Mutating a nanobody against a predicted transcriptional regulator

Target sequence: MTTARIGVMPEHMIRRRMLAIAKGAYIPEPGEPKVWYASMKAASAVFSEENMNLLRIIDEKKPETVSELAELTGRAKSNLSVTLKNLEQKSLIRMVAGKGKAKKPVAMFTDVEIVISLAFERRFEALQVA

Starting nanobody sequence: QVQLVESGGGLVQAGASLRLSCAASGSLLNSINAILGWYRQAPGKQRELVAAILTIFDDPNYADSVKGRFTISRDRAKNMVYLQMNSLKPEDTAVYYCNFYASLLGGVSESWGQGTQVTVSS

In silico complex, binder last:
Amino acid sequence: MTTARIGVMPEHMIRRRMLAIAKGAYIPEPGEPKVWYASMKAASAVFSEENMNLLRIIDEKKPETVSELAELTGRAKSNLSVTLKNLEQKSLIRMVAGKGKAKKPVAMFTDVEIVISLAFERRFEALQVA
Amino acid sequence: QVQLVESGGGLVQAGASLRLSCAASGSLLNSINAILGWYRQAPGKQRELVAAILTIFDDPNYADSVKGRFTISRDRAKNMVYLQMNSLKPEDTAVYYCNFYASLLGGVSESWGQGTQVTVSS
């Protein structure tokens, strides 16, 4: 269970959807994309080849420390720590307790599906938010 | 994952102002599809949305009953959410709750504070 399912739709539809949820006027369906980006550019910045490759290494090799991941990837530990913070902020990894005092990354996803759907856009445009 | 603690409630006269604060903690506060909101519940009534900020756009939204009188804001550096309540009316009397709702890649995360009482006397 390692596929992130995300949506892309215009900003105003993202606003309508989220406000309807907050007002209790909309309950997302179980299969609906949970995270929506305002553009393909925004989505691709998060789900870049570089980020997806790193997630796959974390999932496959299961390093116990950031130092181990640095060795596996050939990256400087300091640069990698910055990258891992960014990925955690985007919910692509979780930093959990590892050996001793160290924290280890756990990949949340290895695959991504990007949804652009007129049916979803029509649904969200119809929501009562005012 | 997100912990919320409200403060700033109290008893005031109609026409007065109060500022509610919500201290938030947790790594998910900057999630792209998330809502930081203030809700209120008067005795015998349903909890209702008062004001919300959609984090992706930093845009405030307000219930019609409070537009022009209440202002929601956040301090990203301090992880604080505020509700400035001006021109208070007796019908604003309620327990006010801070709420965080995030639509994450792995599922929904929602947190509520314990609430703070606001009482507006005539």
């Amino acid at each position: 269970m390692t596929t992130a399912r995300i949506g892309v739709m215009p900003e105003h539809m993202i606003r309508r959807r989220m406000l309807a949820i907050a007002k209790g006027a909309y309950i997302p369906e179980p299969g609906e994309p949970k995270v929506w980006y305002a553009s393909m550019k925004a989505a691709s910045a998060v789900f870049s080849e570089e980020n997806m490759n790193l997630l796959r290494i974390i999932d496959e090799k299961k390093p116990e420390t950031v130092s181990e991941l640095a060795e596996l990837t050939g990256r400087a530990k300091s640069n990698l720590s910055v990258t891992l913070k960014n990925l955690e902020q985007k919910s692509l990894i979780r930093m959990v307790a590892g050996k001793g005092k160290a924290k280890k990354p756990v990949a949340m996803f290895t695959d991504v599906e990007i949804v652009i759907s007129l049916a979803f856009e029509r649904r969200f445009e119809a929501l009562q938010v005012a | 994952q997100v912990q919320l603690v409200e403060s700033g409630g109290g008893l005031v006269q109609a026409g007065a102002s109060l500022r509610l604060s919500c201290a938030a903690s947790g790594s998910l506060l900057n999630s792209i599809n998330a809502i930081l909101g203030w809700y209120r519940q008067a005795p015998g009534k349903q909890r209702e949305l008062v004001a919300a900020i959609l984090t992706i756009f930093d845009d405030p939204n307000y219930a019609d009953s409070v537009k022009g009188r209440f202002t929601i804001s956040r301090d990203r550096a301090k992880n604080m959410v505020y509700l400035q309540m001006n021109s208070l009316k007796p019908e604003d009397t309620a327990v006010y709750y801070c709420n965080f709702y995030a639509s994450l890649l792995g599922g929904v995360s929602e947190s509520w504070g314990q609430g703070t009482q606001v009482t507006v006397s005539s």

The target is a predicted transcriptional regulator from Gammaproteobacteria, or possibly one domain of it. The site includes a helical stretch from E11 to K23, a strand carrying V35, W36 and Y37, and nearby loop residues such as K34, F47 and F109. The nanobody covers the helix with CDR2, framework residues, I35 and Y101, and meets the strand with CDR1. Numbering is sequential along each chain and follows no antibody scheme.

All structures and binding effects described here are computed, and none is measured. Each variant is made from and compared with the incumbent, the best design so far. Mutations are always in the nanobody.

1. The variant with D59S in CDR2 and L105G in CDR3 is predicted to bind more weakly than the starting design, which remains the incumbent. D59 forms a salt bridge with target R15, which serine reduces to a hydrogen bond. L105 rests against the hydrophobic target residues V35, F47 and F109, whereas glycine only grazes target M108. Either loss could be responsible, since the mutations arrive together.

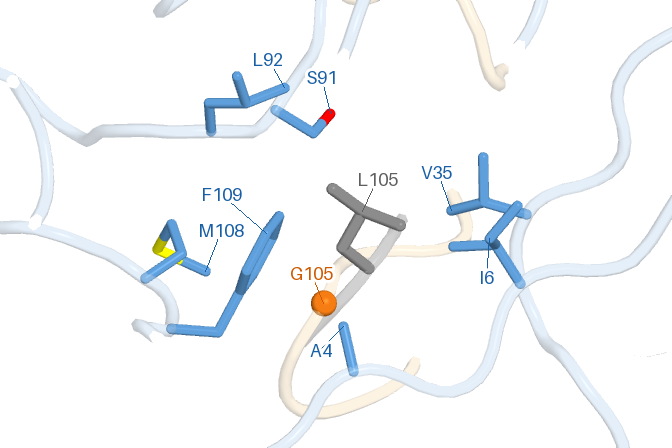
L105G near target V35, L92, M108 and F109, with the old side chain in gray, the new one in orange and target residues in blue. Dashes in these pictures mark polar contacts in a single prediction; a bond that most other predictions lack is treated as absent in the text.

2. With D59F and S103Y, predicted affinity is far lower, and both are dropped. Phenylalanine lies against target R15 but cannot pair with its charge. In CDR3, S103 hydrogen-bonds to the backbone of target K34, and tyrosine exchanges that bond for contact with target I21, P28 and K34. The added aromatic surface seems a poor substitute for the polar interactions, though the cost cannot be divided between the mutations.

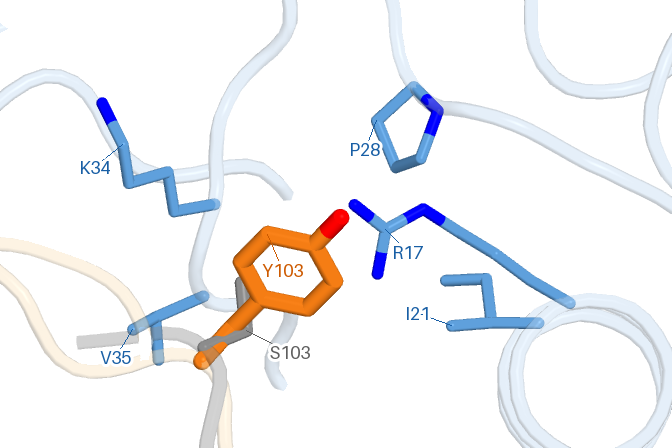
S103Y beside target I21, P28 and K34.

3. L105K alone is predicted to impair binding and is discarded. Like glycine, lysine leaves the patch formed by target V35, F47 and F109 and merely brushes M108. Nanobody N33 also loses its hydrogen bond to the backbone of target W36. A charged amine is costly to bury among hydrophobic groups, and the two replacements together suggest that this position needs a nonpolar side chain large enough to reach the patch.

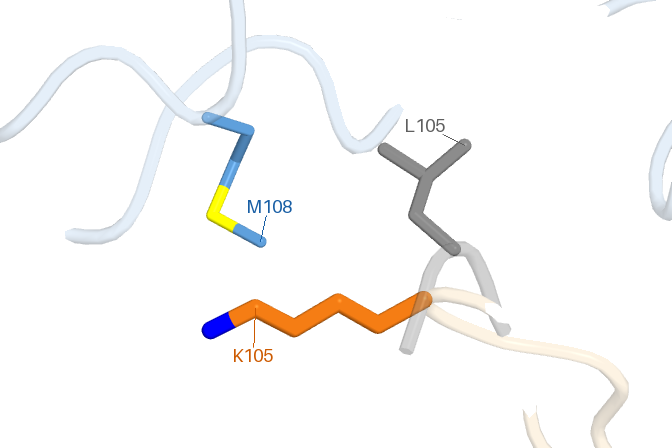
L105K and target M108, with the old nanobody superimposed on the new pose.

4. The S103K variant scores below the incumbent and is set aside. Lysine touches target K34 without making serine's backbone hydrogen bond. In CDR1, I32 loses contact with target Y37, and N33 loses its bond to target W36. As with tyrosine, a larger side chain may fit poorly here, and this one also brings a positive charge next to a target lysine.

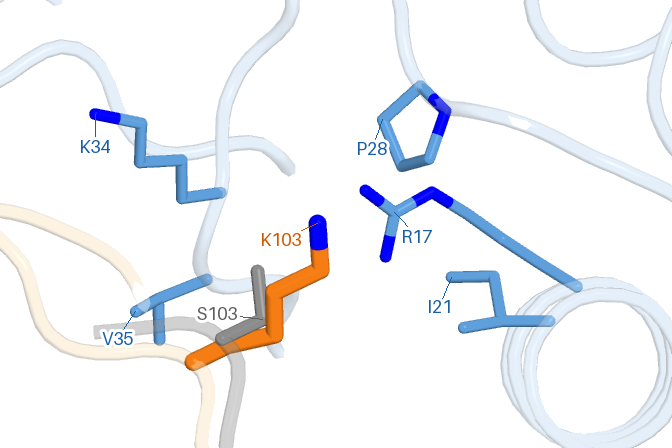
S103K among target R17, I21, P28, K34 and V35.

5. L104P leaves predicted affinity about the same, so leucine stays. Both side chains make only glancing contact with target K34, V35 and S91, which may explain the tolerance. The two CDR1 contacts lost with S103K disappear here too, so their loss alone is unlikely to explain that earlier result.

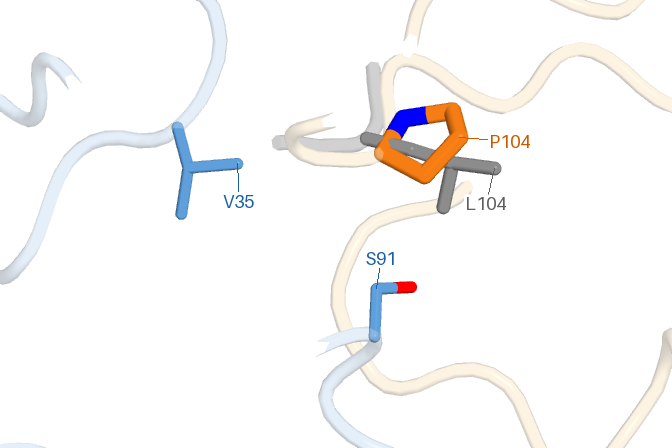
L104P near target V35 and S91.

6. With L28G in CDR1 and L54N in CDR2, predicted binding is stronger, and this variant becomes the incumbent. Position 28 has no lasting target contact before or after. L54 lies against target R15 and M18, while asparagine keeps only R15. Nanobody I32 shifts from target Y37 to E11 and I14, nanobody I35 gains target L19, and F57 of CDR2 loses target I14. A polar amide may suit the neighborhood of an arginine, but this pair cannot show which mutation helps.

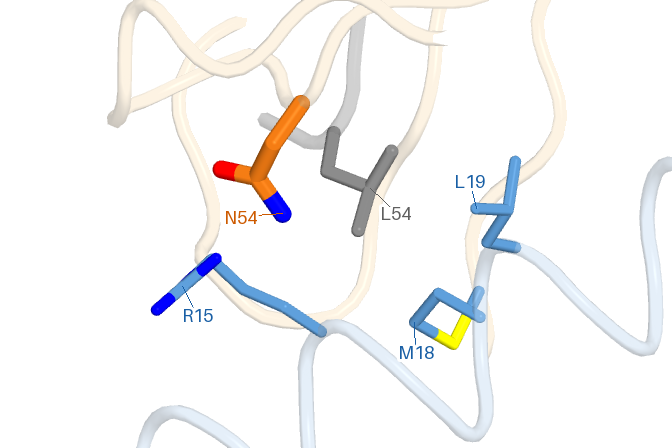
L54N beside target R15, M18 and L19.

7. For G106D in CDR3, predicted affinity increases, and the mutation is carried forward. Glycine scarcely reaches target S91, whereas aspartate forms a salt bridge with target R94 and rests against target M108. These additions plausibly account for the gain. It comes even though nanobody S103 loses contact with target M18 and its hydrogen bond to target K34, so that bond is not indispensable in the model.

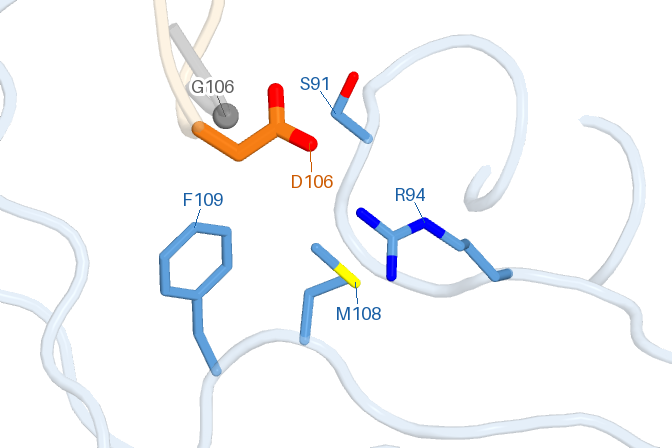
G106D with target S91, R94, M108 and F109.

8. The reversion N54L is predicted to impair binding, so asparagine is retained. Leucine contacts target R15 and L19, but nanobody I32 moves from target E11 and I14 to V35 and Y37, and nanobody N61 loses a hydrogen bond to target K23. This variant isolates position 54 and shows that the prediction prefers asparagine in this background. Its advantage may lie in how the neighboring residues settle, since leucine itself touches more of the target.

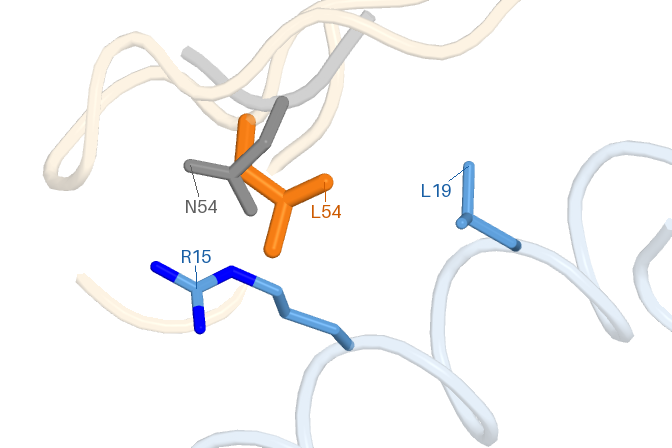
N54L next to target R15 and L19.

9. Combining N33F with L104D gives lower predicted affinity, and neither is kept. N33 touches target V35 and hydrogen-bonds to the backbone of W36. Phenylalanine has no side-chain group for such a bond and holds no consistent contact at all. Aspartate at 104 remains as peripheral as leucine. The lost contacts point toward N33F, although a penalty from the new charge cannot be excluded.

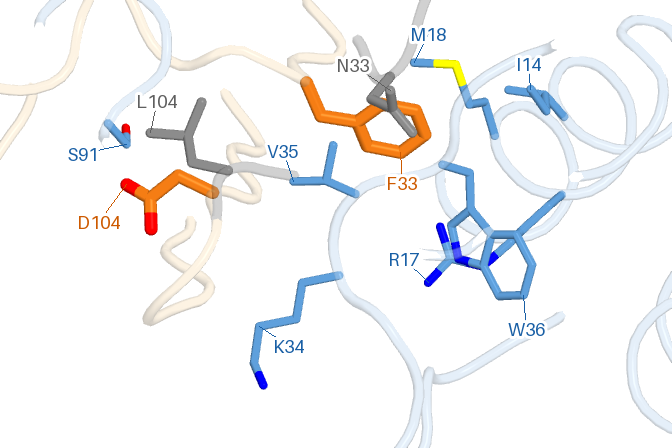
N33F and L104D, with target residues including M18, K34, V35, W36 and S91.

10. S109E in CDR3 makes little difference to predicted binding, and the incumbent stands. Neither serine nor glutamate stays in contact with the target, so the added charge apparently finds nothing there to attract or repel.

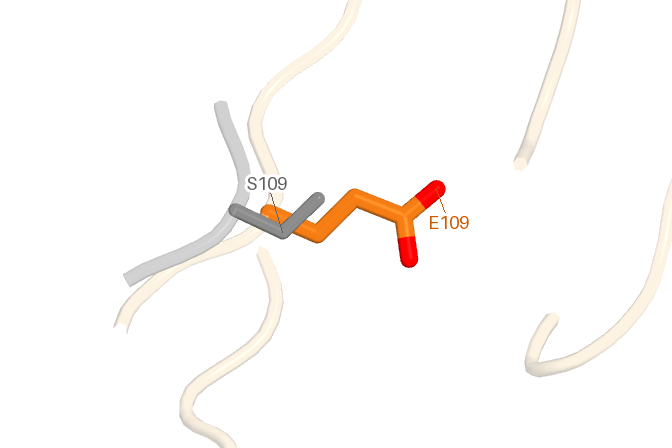
S109E, with no target residue close enough to be drawn.

11. The variant carrying N54L and G107D scores far below the incumbent and is rejected. Leucine now contacts target R15, M18 and L19, while nanobody I32 again leaves target E11 and I14. Aspartate at 107, like glycine, only skims target K34 and forms no salt bridge. The drop exceeds that for N54L alone, suggesting an added cost from G107D that its own contacts do not explain.

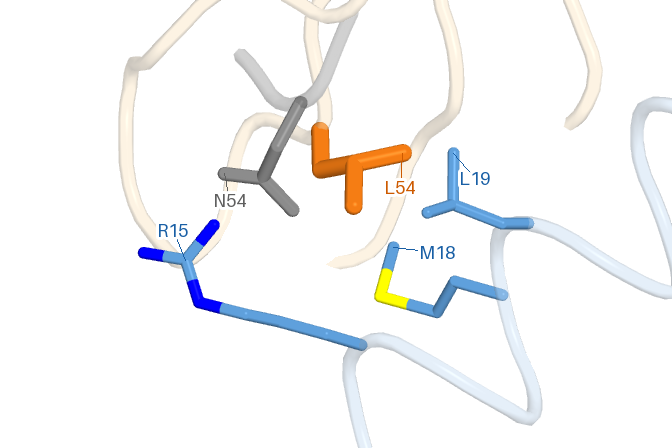
N54L against target R15, M18 and L19.

12. Together, L29R, S31F and G107V are predicted to improve binding, and all three enter the incumbent. L29 has no persistent target contact, but arginine hydrogen-bonds to target S91. Its neighbor N30 now lies against target Q89 and forms a backbone-to-backbone hydrogen bond with it, while nanobody I32 trades target E11 and I14 for V35. Position 31 still holds no regular contact, and 107 still only grazes target K34. CDR1 thus gains a polar foothold, a plausible source of the improvement, though no single mutation can be credited.

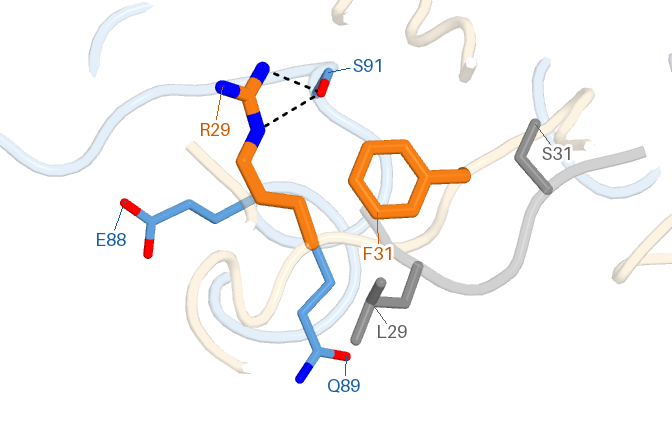
L29R and S31F with target E88, Q89 and S91, the old nanobody superimposed on the new pose.

13. With N33D, S103N and D106E, predicted binding is far weaker, and the incumbent is unchanged. In the incumbent, N33 bonds to the backbone of target W36, S103 again bonds to that of target K34, and D106 touches target M108 without its earlier salt bridge. The variant yields no reliable bound arrangement, so its contacts cannot be interpreted. Each change looks conservative, but aspartate lacks asparagine's hydrogen-bond donor and the other two add bulk. Any of these could matter.

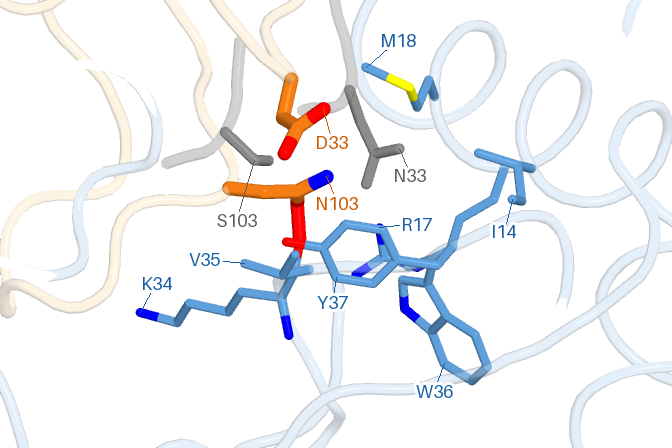
N33D and S103N, with target residues including M18, K34, V35 and W36.

14. For D59Q, predicted affinity is essentially unchanged, and aspartate stays. Glutamine keeps the contact with target R15 but loses the salt bridge. The charge therefore seems to contribute little in this background, which cautions against blaming the earlier D59S and D59F variants on the lost bridge.

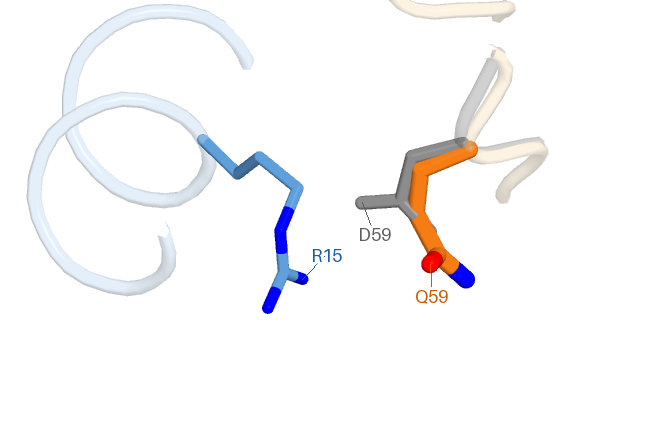
D59Q beside target R15.

15. With Y101Q and S103T in CDR3, predicted affinity decreases sharply, and both are discarded. Y101 lies on target M18 and I21, whereas glutamine makes only faint contact with I21 and A22. Threonine touches target K34 and V35 but loses serine's backbone hydrogen bond despite keeping a hydroxyl. Removing the aromatic ring from a hydrophobic helix face is a likely cost, and threonine's branching may add another, but the two are not separated.

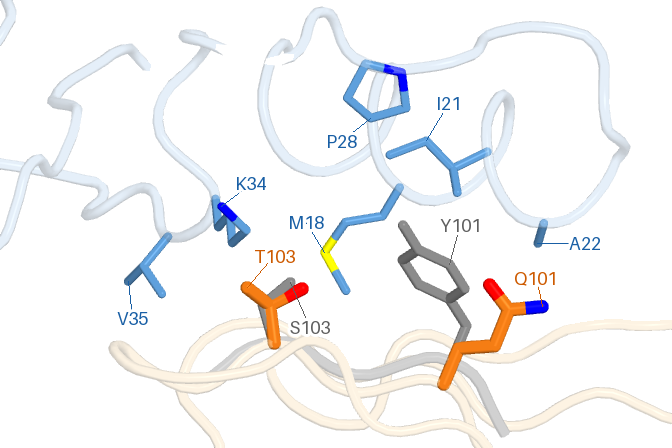
Y101Q and S103T with target M18, I21, A22, P28, K34 and V35.

The best design overall is variant 12, which carries L28G, L29R, S31F, L54N, G106D and G107V. It scores far above the starting design, and its interface is predicted with confidence.

Final nanobody sequence: QVQLVESGGGLVQAGASLRLSCAASGSGRNFINAILGWYRQAPGKQRELVAAINTIFDDPNYADSVKGRFTISRDRAKNMVYLQMNSLKPEDTAVYYCNFYASLLDVVSESWGQGTQVTVSS

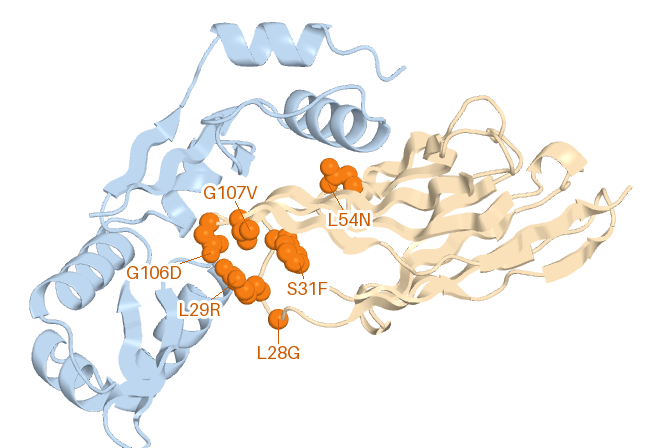
The final complex, with the target in pale blue, the nanobody in pale orange and side chains that differ from the start as orange spheres.

Against this target, the predictions favor hydrophobic coverage of two surfaces. On the helix, nanobody I35, L49, F57 and Y101 cover target I14, M18, L19, I21 and A22. At the second surface, nanobody L105 meets target F47, L92 and F109. Around these lie hydrogen bonds to the target's backbone, from nanobody N30 to Q89, N33 to W36, Y39 to A22 and S103 to K34, with R29 also reaching target S91.

In the nanobody, the predictions favor keeping a sizable nonpolar residue at 105 and a small serine at 103. They prefer asparagine to leucine at 54 and aspartate to glycine at 106, although the salt bridge from 106 is absent in the final model. Asparagine at 33 and tyrosine at 101 also appear worth keeping, on evidence from combined mutations only. Glutamine at 59, proline at 104 and glutamate at 109 are tolerated. The changes to avoid, by these predictions, are a positive charge at 105, added bulk at 103, a return to leucine at 54 and probably aspartate at 107.